Design review: a 91-residue minibinder on a phosphoribosyltransferase domain

The target is a phosphoribosyltransferase domain-containing protein from the Patescibacteria group; the sequence below may be one domain of it. Every structure and outcome described here is computed, and nothing has been measured.

Target sequence: MQKYSWEQTEPIFNQLAKKIKASGFVPDYIIGIASGGLIPLYFLAKRLDDINNILTVTADSYECPKPQLDRKKNLRILYLPEIDLSGKKLLLVDDIAESGDTLKFMLQAIIDKYRPQIVKTATLGINTEKCTFRPDFWIIEEKGDWVVFPWEDDDNWPEYK

Starting design: QDSVDKALERLLEILKKFAKASDSNYERTFEMLAKLQQLLKVLIKKSDDGSDDEKYQKELQKAAHKAFNKAFSAMVKNDRKDRKKKKKKKN

Co-folded model of the target and the binder:
């Protein structure tokens, strides 16, 4: 487990924004995957200040209804906004691509629903051992089980558990 | 039922604060964003209990996500206005 402070995380947003700008990709919309991608979305959007259109999408996991060989969780869409994004350029943002499964699932759902011109993906980091679907842009590379950003520390929010 | 109603009420309260805020304080903004993220996690979990309230919970969840999306977008736009204002002062 690797815990990040705000002071360690803030430069990562600067580096990610710089990397996206240097690529020449200029999205029409920046889309964050709730809930883990919401704070990255906010701070990345502040640095990509020529992009005014910001959306959120939500996926959740659930256990397989039939207990088979593995207790695997499946993904489902909880919220996709009702908006016409056909032909638009989209940037999809999450906090970290651990396996990349959530990112891959949401990318396909967005393509299917909105038929955009192009979707590119960004995270703060990837897990180099587990990730089988890498985003287009990332900064940190971590091994191990998980990364804890300061907004994800449950000790800060006991009254909402 | 009661815990979902509390989460929605708290979400609406925070969204009202965001709609009125022009706050450039990163610590306060970070704290409010983390509260919104945690409330959204609570609303997500409640949608899977399978009760007769399932339709009500899904509509509540949809409304909460829509309201969150609007407030979040407004907050980012307000922060951009404050940043451009500071650039003009330095020129």
């Amino acid at each position: 487990m690797q815990k990040y402070s705000w002071e360690q995380t803030e430069p990562i947003f600067n580096q990610l924004a710089k990397k996206i700008k240097a690529s020449g990709f200029v999205p029409d919309y920046i889309i964050g995957i709730a809930s883990g991608g919401l704070i990255p979305l906010y701070f990345l959007a502040k640095r990509l200040d020529d992009i005014n259109n910001i959306l959120t999408v939500t996926a959740d996991s659930y256990e397989c209804p039939k207990p088979q060989l593995d207790r695997k969780k499946n993904l489902r869409i909880l919220y996709l906004p009702e908006i016409d994004l056909s032909g638009k350029k989209l940037l999809l943002v999450d906090d970290i691509a651990e396996s990349g499964d959530t990112l891959k699932f949401m990318l396909q759902a967005i393509i299917d629903k909105y038929r955009p011109q192009i979707v590119k993906t960004a995270t703060l980091g990837i897990n180099t051992e587990k990730c089988t679907f890498r985003p287009d842009f990332w900064i940190i590379e971590e091994k191990g089980d998980w990364v804890v950003f300061p907004w994800e520390d449950d000790d800060n929010w006991p009254e909402y558990k | 039922q009661d815990s979902v109603d509390k989460a929605l009420e708290r979400l609406l309260e925070i969204l009202k604060k965001f709609a009125k805020a022009s706050d450039s304080n990163y610590e306060r903004t970070f704290e409010m964003l983390a509260k919104l993220q945690q409330l959204l996690k609570v609303l997500i979990k409640k949608s899977d209990d399978g009760s007769d309230d399932e339709k009500y919970q899904k509509e509540l969840q949809k409304a909460a996500h829509k309201a969150f999306n609007k407030a979040f977008s407004a907050m980012v736009k307000n922060d951009r206005k404050d940043r451009k204002k500071k650039k003009k002062k330095k020129n």

The starting design lies on the target through its second and third helices. Binder Y26, F30 and L33, on helix 2, face an oily and aromatic patch that includes target W6, I39, Y42, F43 and W151. On helix 3, binder F68, F72 and V76 cover target L38, L41, Y42 and I54, while binder H65 and N69 hydrogen-bond to the strand residues T58 and T56. Charge matters at the edges: binder R83 pairs with target D49, whereas binder D48 sits between a partner, target R76, and a like charge, target D60. Each trial below is compared with the running best, which changes only when a trial is said to replace it.

1. The first trial combines L40I on helix 2 with F72Y on helix 3. The pair is predicted to be neutral, and the running best stays as it was. L40 only grazes target L38, and I40 rests against it more fully. F72 lies against target L41, Y42 and I54, and Y72 keeps all three. A likely reason for the small effect is that tyrosine retains the aromatic ring that covers this patch.

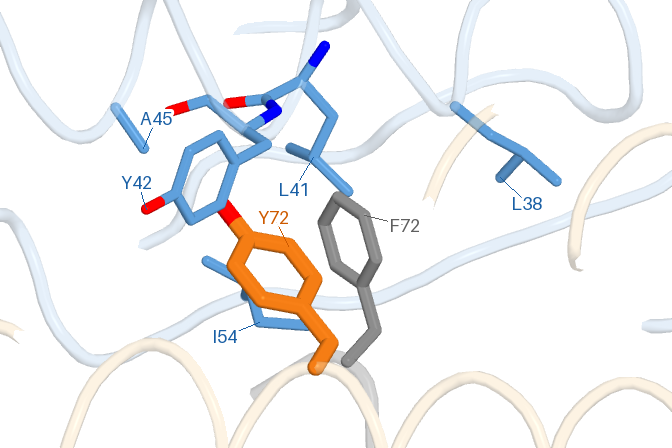
Mutation F72Y beside target L38, L41, Y42, A45 and I54, with the old side chain in gray, the new one in orange and the target's residues in blue. Throughout, dashed lines are the polar contacts of just the one model drawn; the text counts only contacts that most of the models share.

2. The next mutations are L33V on helix 2 and D79E on helix 3. Together they are predicted to bind more weakly, so neither is kept. L33 fills space against target I39 and Y42, and D79 lies next to target K46. The model does not place either replacement reliably, so the contacts cannot explain the loss. Valine is smaller than leucine and may cover the patch less well, but the trial cannot separate that from the change at 79.

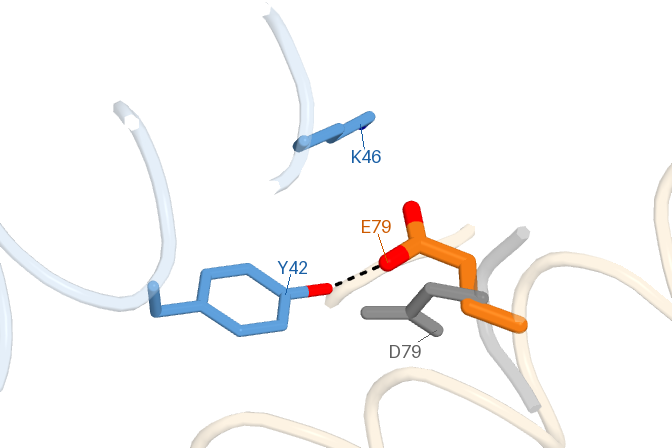
Mutation D79E near target Y42 and K46.

3. This trial makes E54L, near the start of helix 3, and H65N, further along it. The pair is superior by the score and becomes the running best. E54 has no lasting contact with the target, while L54 rests against target R76. H65 hydrogen-bonds to target T58 and touches T58 and Y79; N65 keeps that bond, adds one to target T56 and still touches Y79. Asparagine's small polar side chain probably suits this threonine-bearing strand. Nearby, the backbone of binder S47 gains a hydrogen bond to target R76, and binder K58 meets target L78. The two mutations are not separated.

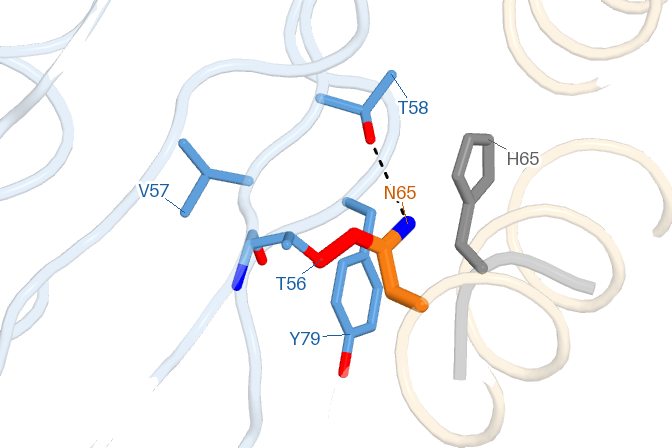
Mutation H65N at target T56, V57, T58 and Y79.

4. E27R on helix 2 is tried with F72L on helix 3. The predicted effect is close to nil, and the running best is unchanged. Residue 27 has no steady partner on the target before or after. L72 still covers target L41, Y42 and I54, which suggests that leucine is oily enough to stand in for phenylalanine here. Other shifts are mixed: binder Q61 gains a hydrogen bond to target T58, but binder F30 leaves target P150 and the S47 backbone bond to R76 disappears.

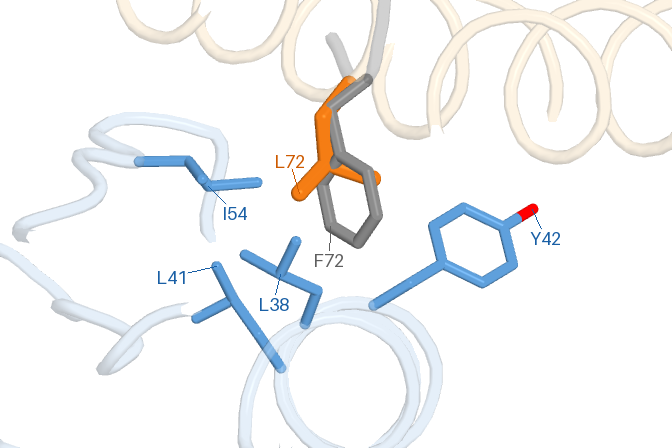
Mutation F72L against target L38, L41, Y42 and I54.

5. Here E27L on helix 2 is paired with R80Q on helix 3. The combination is predicted to be deleterious and is dropped. R80 lies against target D50, in an acidic stretch that also holds D49. Neither new side chain has a dependable modelled position, so the new contacts are unknown. One plausible cost is the loss of arginine's positive charge beside those aspartates, though E27L may contribute too.

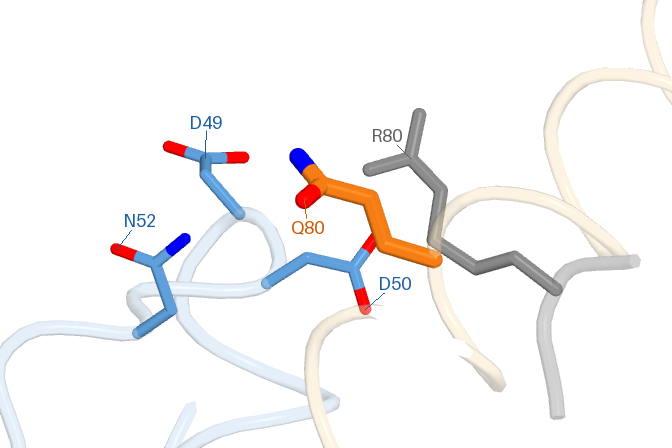
Mutation R80Q near target D49, D50 and N52.

6. Two neighbors on helix 3 change together: Q61N and K62M. The pair is inferior by the score, and the running best stands. Q61 rests against target L78 and K62 against target Y79, both on a strand. After the change the model gives no trustworthy position for either residue. The contacts therefore leave the result unexplained, and the blame cannot be divided between the two.

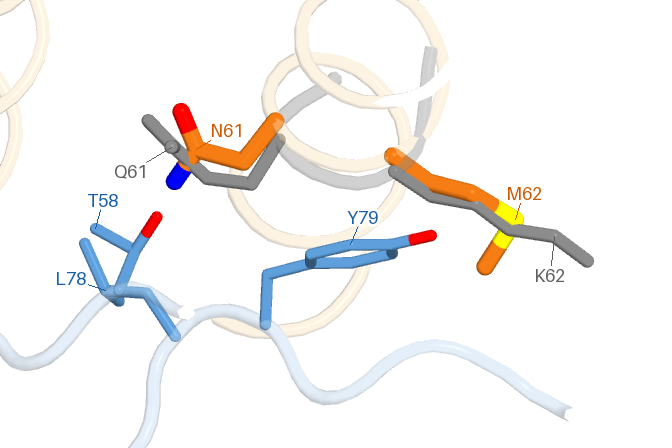
Mutations Q61N and K62M by target T58, L78 and Y79.

7. Q38R on helix 2 joins M75S on helix 3. The double change is predicted to be advantageous and becomes the running best. Q38 has no lasting contact, whereas R38 forms a salt bridge with target D154 and lies against target W157 and Y160. M75 touches target Y42; S75 still touches it and adds a hydrogen bond. The new charge pair at 38 is a reasonable source of the gain, but the serine could share in it. The S47 backbone bond to target R76, regained since trial 3 set the running best, is lost again.

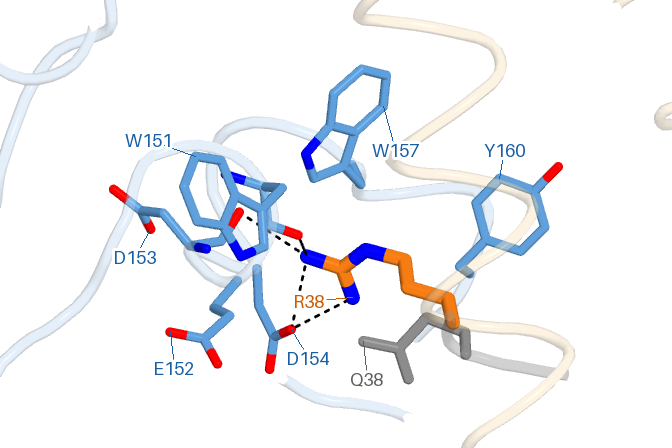
Mutation Q38R among target W151, E152, D153, D154, W157 and Y160.

8. Both mutations fall on helix 3: F72I and S75W. They are predicted to be strongly damaging, and the running best remains. I72 keeps target Y42 and I54 but loses L41. W75 still touches Y42 but gives up serine's hydrogen bond to it. Binder D79 also loses its contacts with target Y42 and K46, and binder R80 comes away from target D50. Tryptophan's bulk may be pushing these neighbors aside, although the isoleucine is not ruled out as a cause.

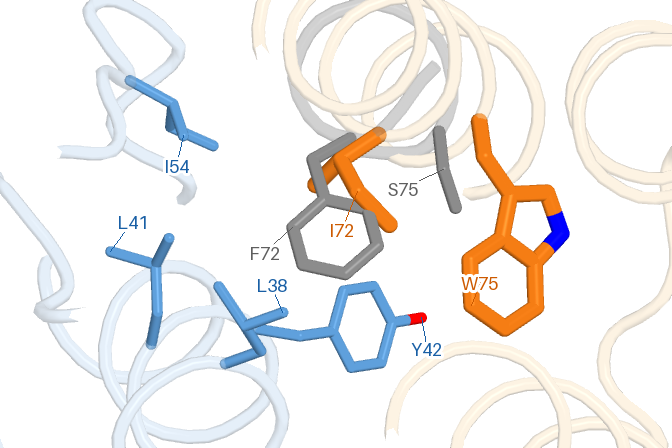
Mutations F72I and S75W around target L38, L41, Y42 and I54.

9. K45I, late in helix 2, is tested with D79A on helix 3. The two are predicted to be tolerated, with no real change in score, and are not carried forward. Residue 45 has no steady target contact in either form. D79 hydrogen-bonds to target Y42 and forms a salt bridge with target K46; A79 merely brushes K46. Alanine has no charge to pair with that lysine, yet the score hardly moves. Either the bridge counts for little or the other mutation offsets its loss.

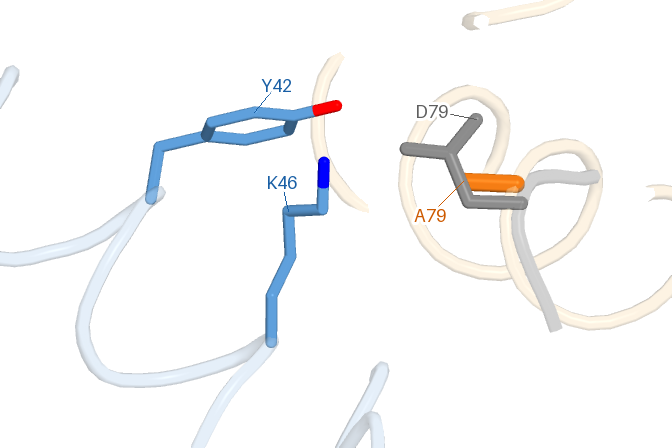
Mutation D79A at target Y42 and K46.

10. Helix 2 takes both mutations, Y26F and E31K. The predicted effect is positive, and the pair becomes the running best. Y26 rests on target W6, while F26 settles against target E10, F13 and F43. K31 keeps E31's contact with target W157. Phenylalanine lacks tyrosine's hydroxyl, which probably suits the oily ground around F13 and F43. Binder T29 and F30 also reach F43, and F30 meets target I39. Binder R80 loses a hydrogen bond to the backbone of target D50. The share owed to E31K is unknown.

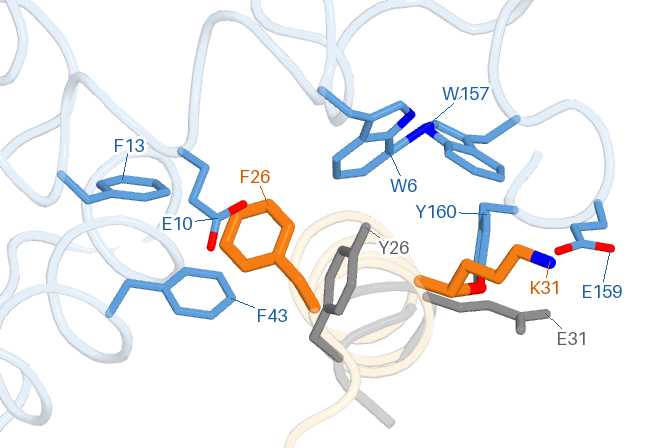
Mutations Y26F and E31K with target W6, E10, F13, F43, W157, E159 and Y160.

11. F18M on helix 1 is combined with S73I on helix 3. The result is predicted to bind far more weakly, so the running best is kept. F18 lies against target Y42, and M18 has no stable contact. S73 hydrogen-bonds to the backbone of target N52; I73 cannot do so through its oily side chain, and only skims N52 and I54. Binder N69 loses its hydrogen bonds to target T56 as well. The missing polar contact at 73 is a likely part of the cost, alongside the loss at 18.

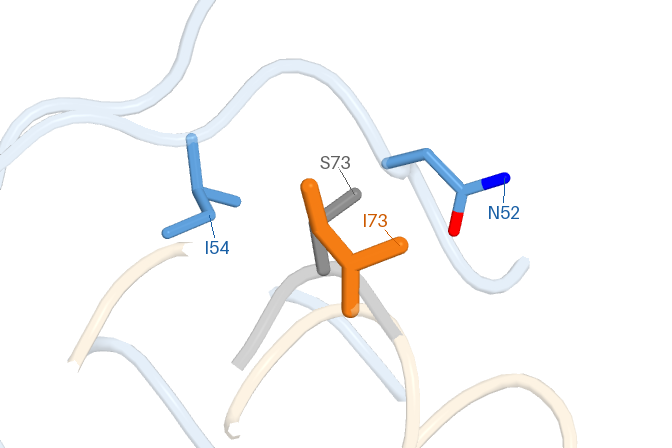
Mutation S73I near target N52 and I54.

12. L40K on helix 2 comes with F68Q on helix 3. This pair, too, is predicted to be severely deleterious and is discarded. L40 sits against target S35 and L38; K40 leaves L38 and makes only light contact with A34, S35 and T58. Q68 still touches L38, as F68 does. Both mutations put a polar or charged side chain where an oily one faced target L38, which probably weakens that contact. Binder N65 also loses its hydrogen bond to target T56.

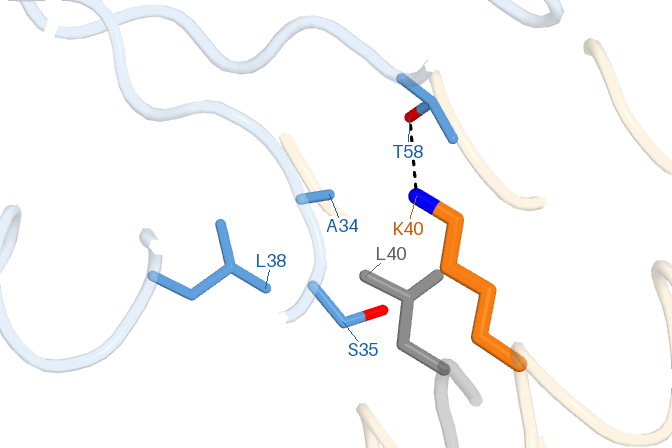
Mutation L40K by target A34, S35, L38 and T58.

13. The mutations are Q37H and D48K, both on helix 2. Together they are predicted to bind more tightly, and they become the running best. Q37 touches target S35 and W151. H37 keeps both, reaches target E152 and forms hydrogen bonds to E152 and to the backbone of W151. D48 sits near a like charge, target E63, while K48 forms a salt bridge with target D60. Swapping a negative charge for a positive one beside acidic residues is a sensible reason for part of the gain, though the histidine may matter as much.

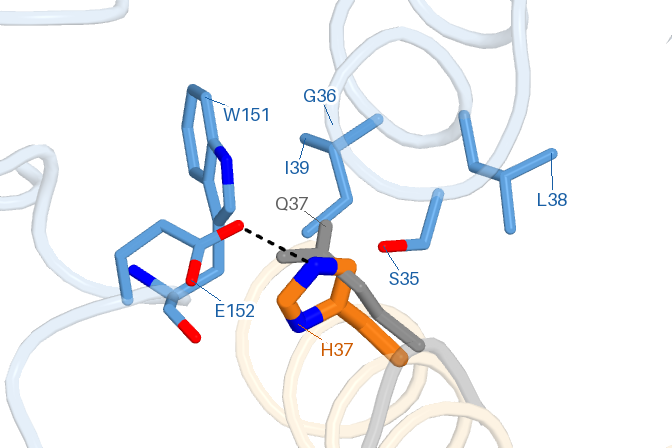
Mutation Q37H at target S35, G36, L38, I39, W151 and E152.

14. T29M on helix 2 is tried with N69T on helix 3. The predicted effect is negative, and the running best holds. M29 keeps T29's contacts with target Y42 and F43. N69 hydrogen-bonds to both the side chain and the backbone of target T56 and rests on L55; T69 has only faint contact with I54, L55 and T56. Losing those hydrogen bonds is the clearest available explanation, since threonine lacks asparagine's amide. New bonds from binder K48 to the backbone of target S61 and from binder Q57 to target R76 do not make up the difference.

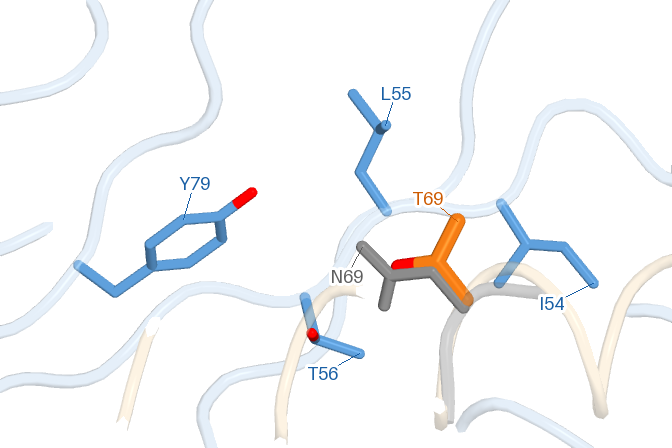
Mutation N69T beside target I54, L55, T56 and Y79.

15. F18I on helix 1 and F26K on helix 2 are made together. The double mutant is inferior by the score and goes no further. I18 retains only a trace of F18's contact with target Y42. F26 covers target W6, E10, F13 and F43; K26 keeps W6 and gains a salt bridge with E10, but loses F13 and F43 and sits near a like charge, target R47. A charged side chain is probably a poor match for this largely aromatic pocket, even with an acid close by. The change at 18 may add to the loss.

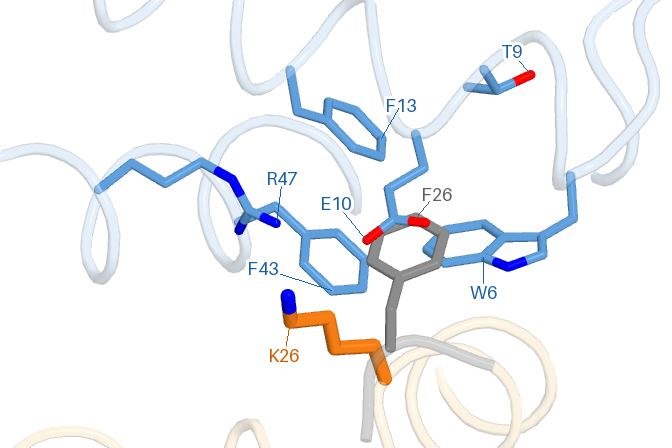
Mutation F26K around target W6, T9, E10, F13, F43 and R47.

16. The mutations here are K35I on helix 2 and N65S on helix 3. They are predicted to be damaging, and the running best does not change. K35 lies against target Y160, while I35 just reaches W157. N65 hydrogen-bonds to target T56 and T58; S65 bonds to the side chain and backbone of T56 but loses T58. Serine's shorter side chain may not span both threonines. Binder H37 also loses its hydrogen bond to target E152, so the drop cannot be pinned on one position.

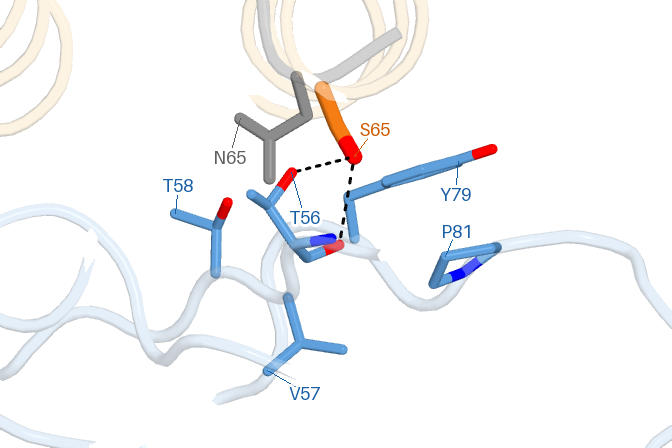
Mutation N65S at target T56, V57, T58, Y79 and P81.

The overall best is the running best set in trial 13. It carries E54L/H65N, Q38R/M75S, Y26F/E31K and Q37H/D48K, and is predicted to bind far more tightly than the starting design.

Final design: QDSVDKALERLLEILKKFAKASDSNFERTFKMLAKLHRLLKVLIKKSKDGSDDLKYQKELQKAANKAFNKAFSASVKNDRKDRKKKKKKKN

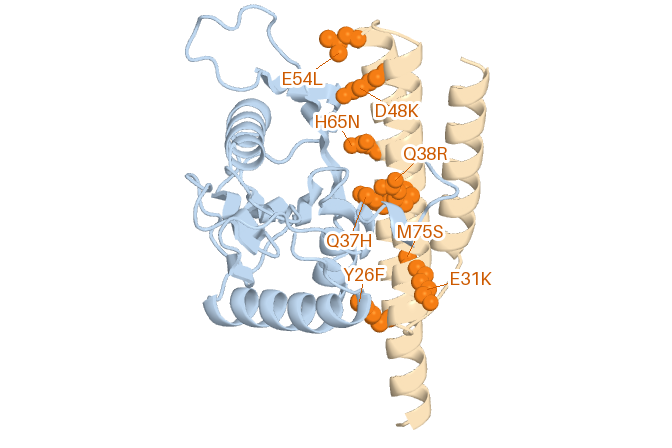
The whole final complex, with the target in pale blue, the binder in pale orange and the side chains that differ from the start as orange spheres.

What this target wants from a binder

The predictions favor an oily, partly aromatic core. Binder F26, F30 and L33 cover target W6, F13, I39, Y42 and F43, while F68 and F72 cover the area around L38, L41 and I54. Position 26 does best as phenylalanine, and the pair that put lysine there fared worse. Position 72 seems to accept tyrosine or leucine; isoleucine appeared only in a pair that failed badly, next to a tryptophan. At 40, isoleucine looks harmless and lysine risky. F18 is worth keeping, since both pairs that replaced it lost ground.

Beside the core, the target's strand calls for small polar side chains. Asparagine at 65 and 69 hydrogen-bonds to target T56, and N65 also reaches T58. Serine at 73 and 75 bonds to the backbone of N52 and to Y42. Replacing these residues coincided with losses each time, although always in company with another mutation.

The acidic rim favors positive or hydrogen-bonding side chains: R38 toward target D154, H37 toward E152, K48 toward D60 and R80 toward D50. Position 79 is less clear. Alanine there appears tolerable, while glutamate was in a losing pair.

The predictions advise against placing charge in the aromatic pocket, oily side chains where S73 bonds, or a bulky tryptophan at 75. Because every trial changed two residues at once, the next useful step is to test the favored mutations singly.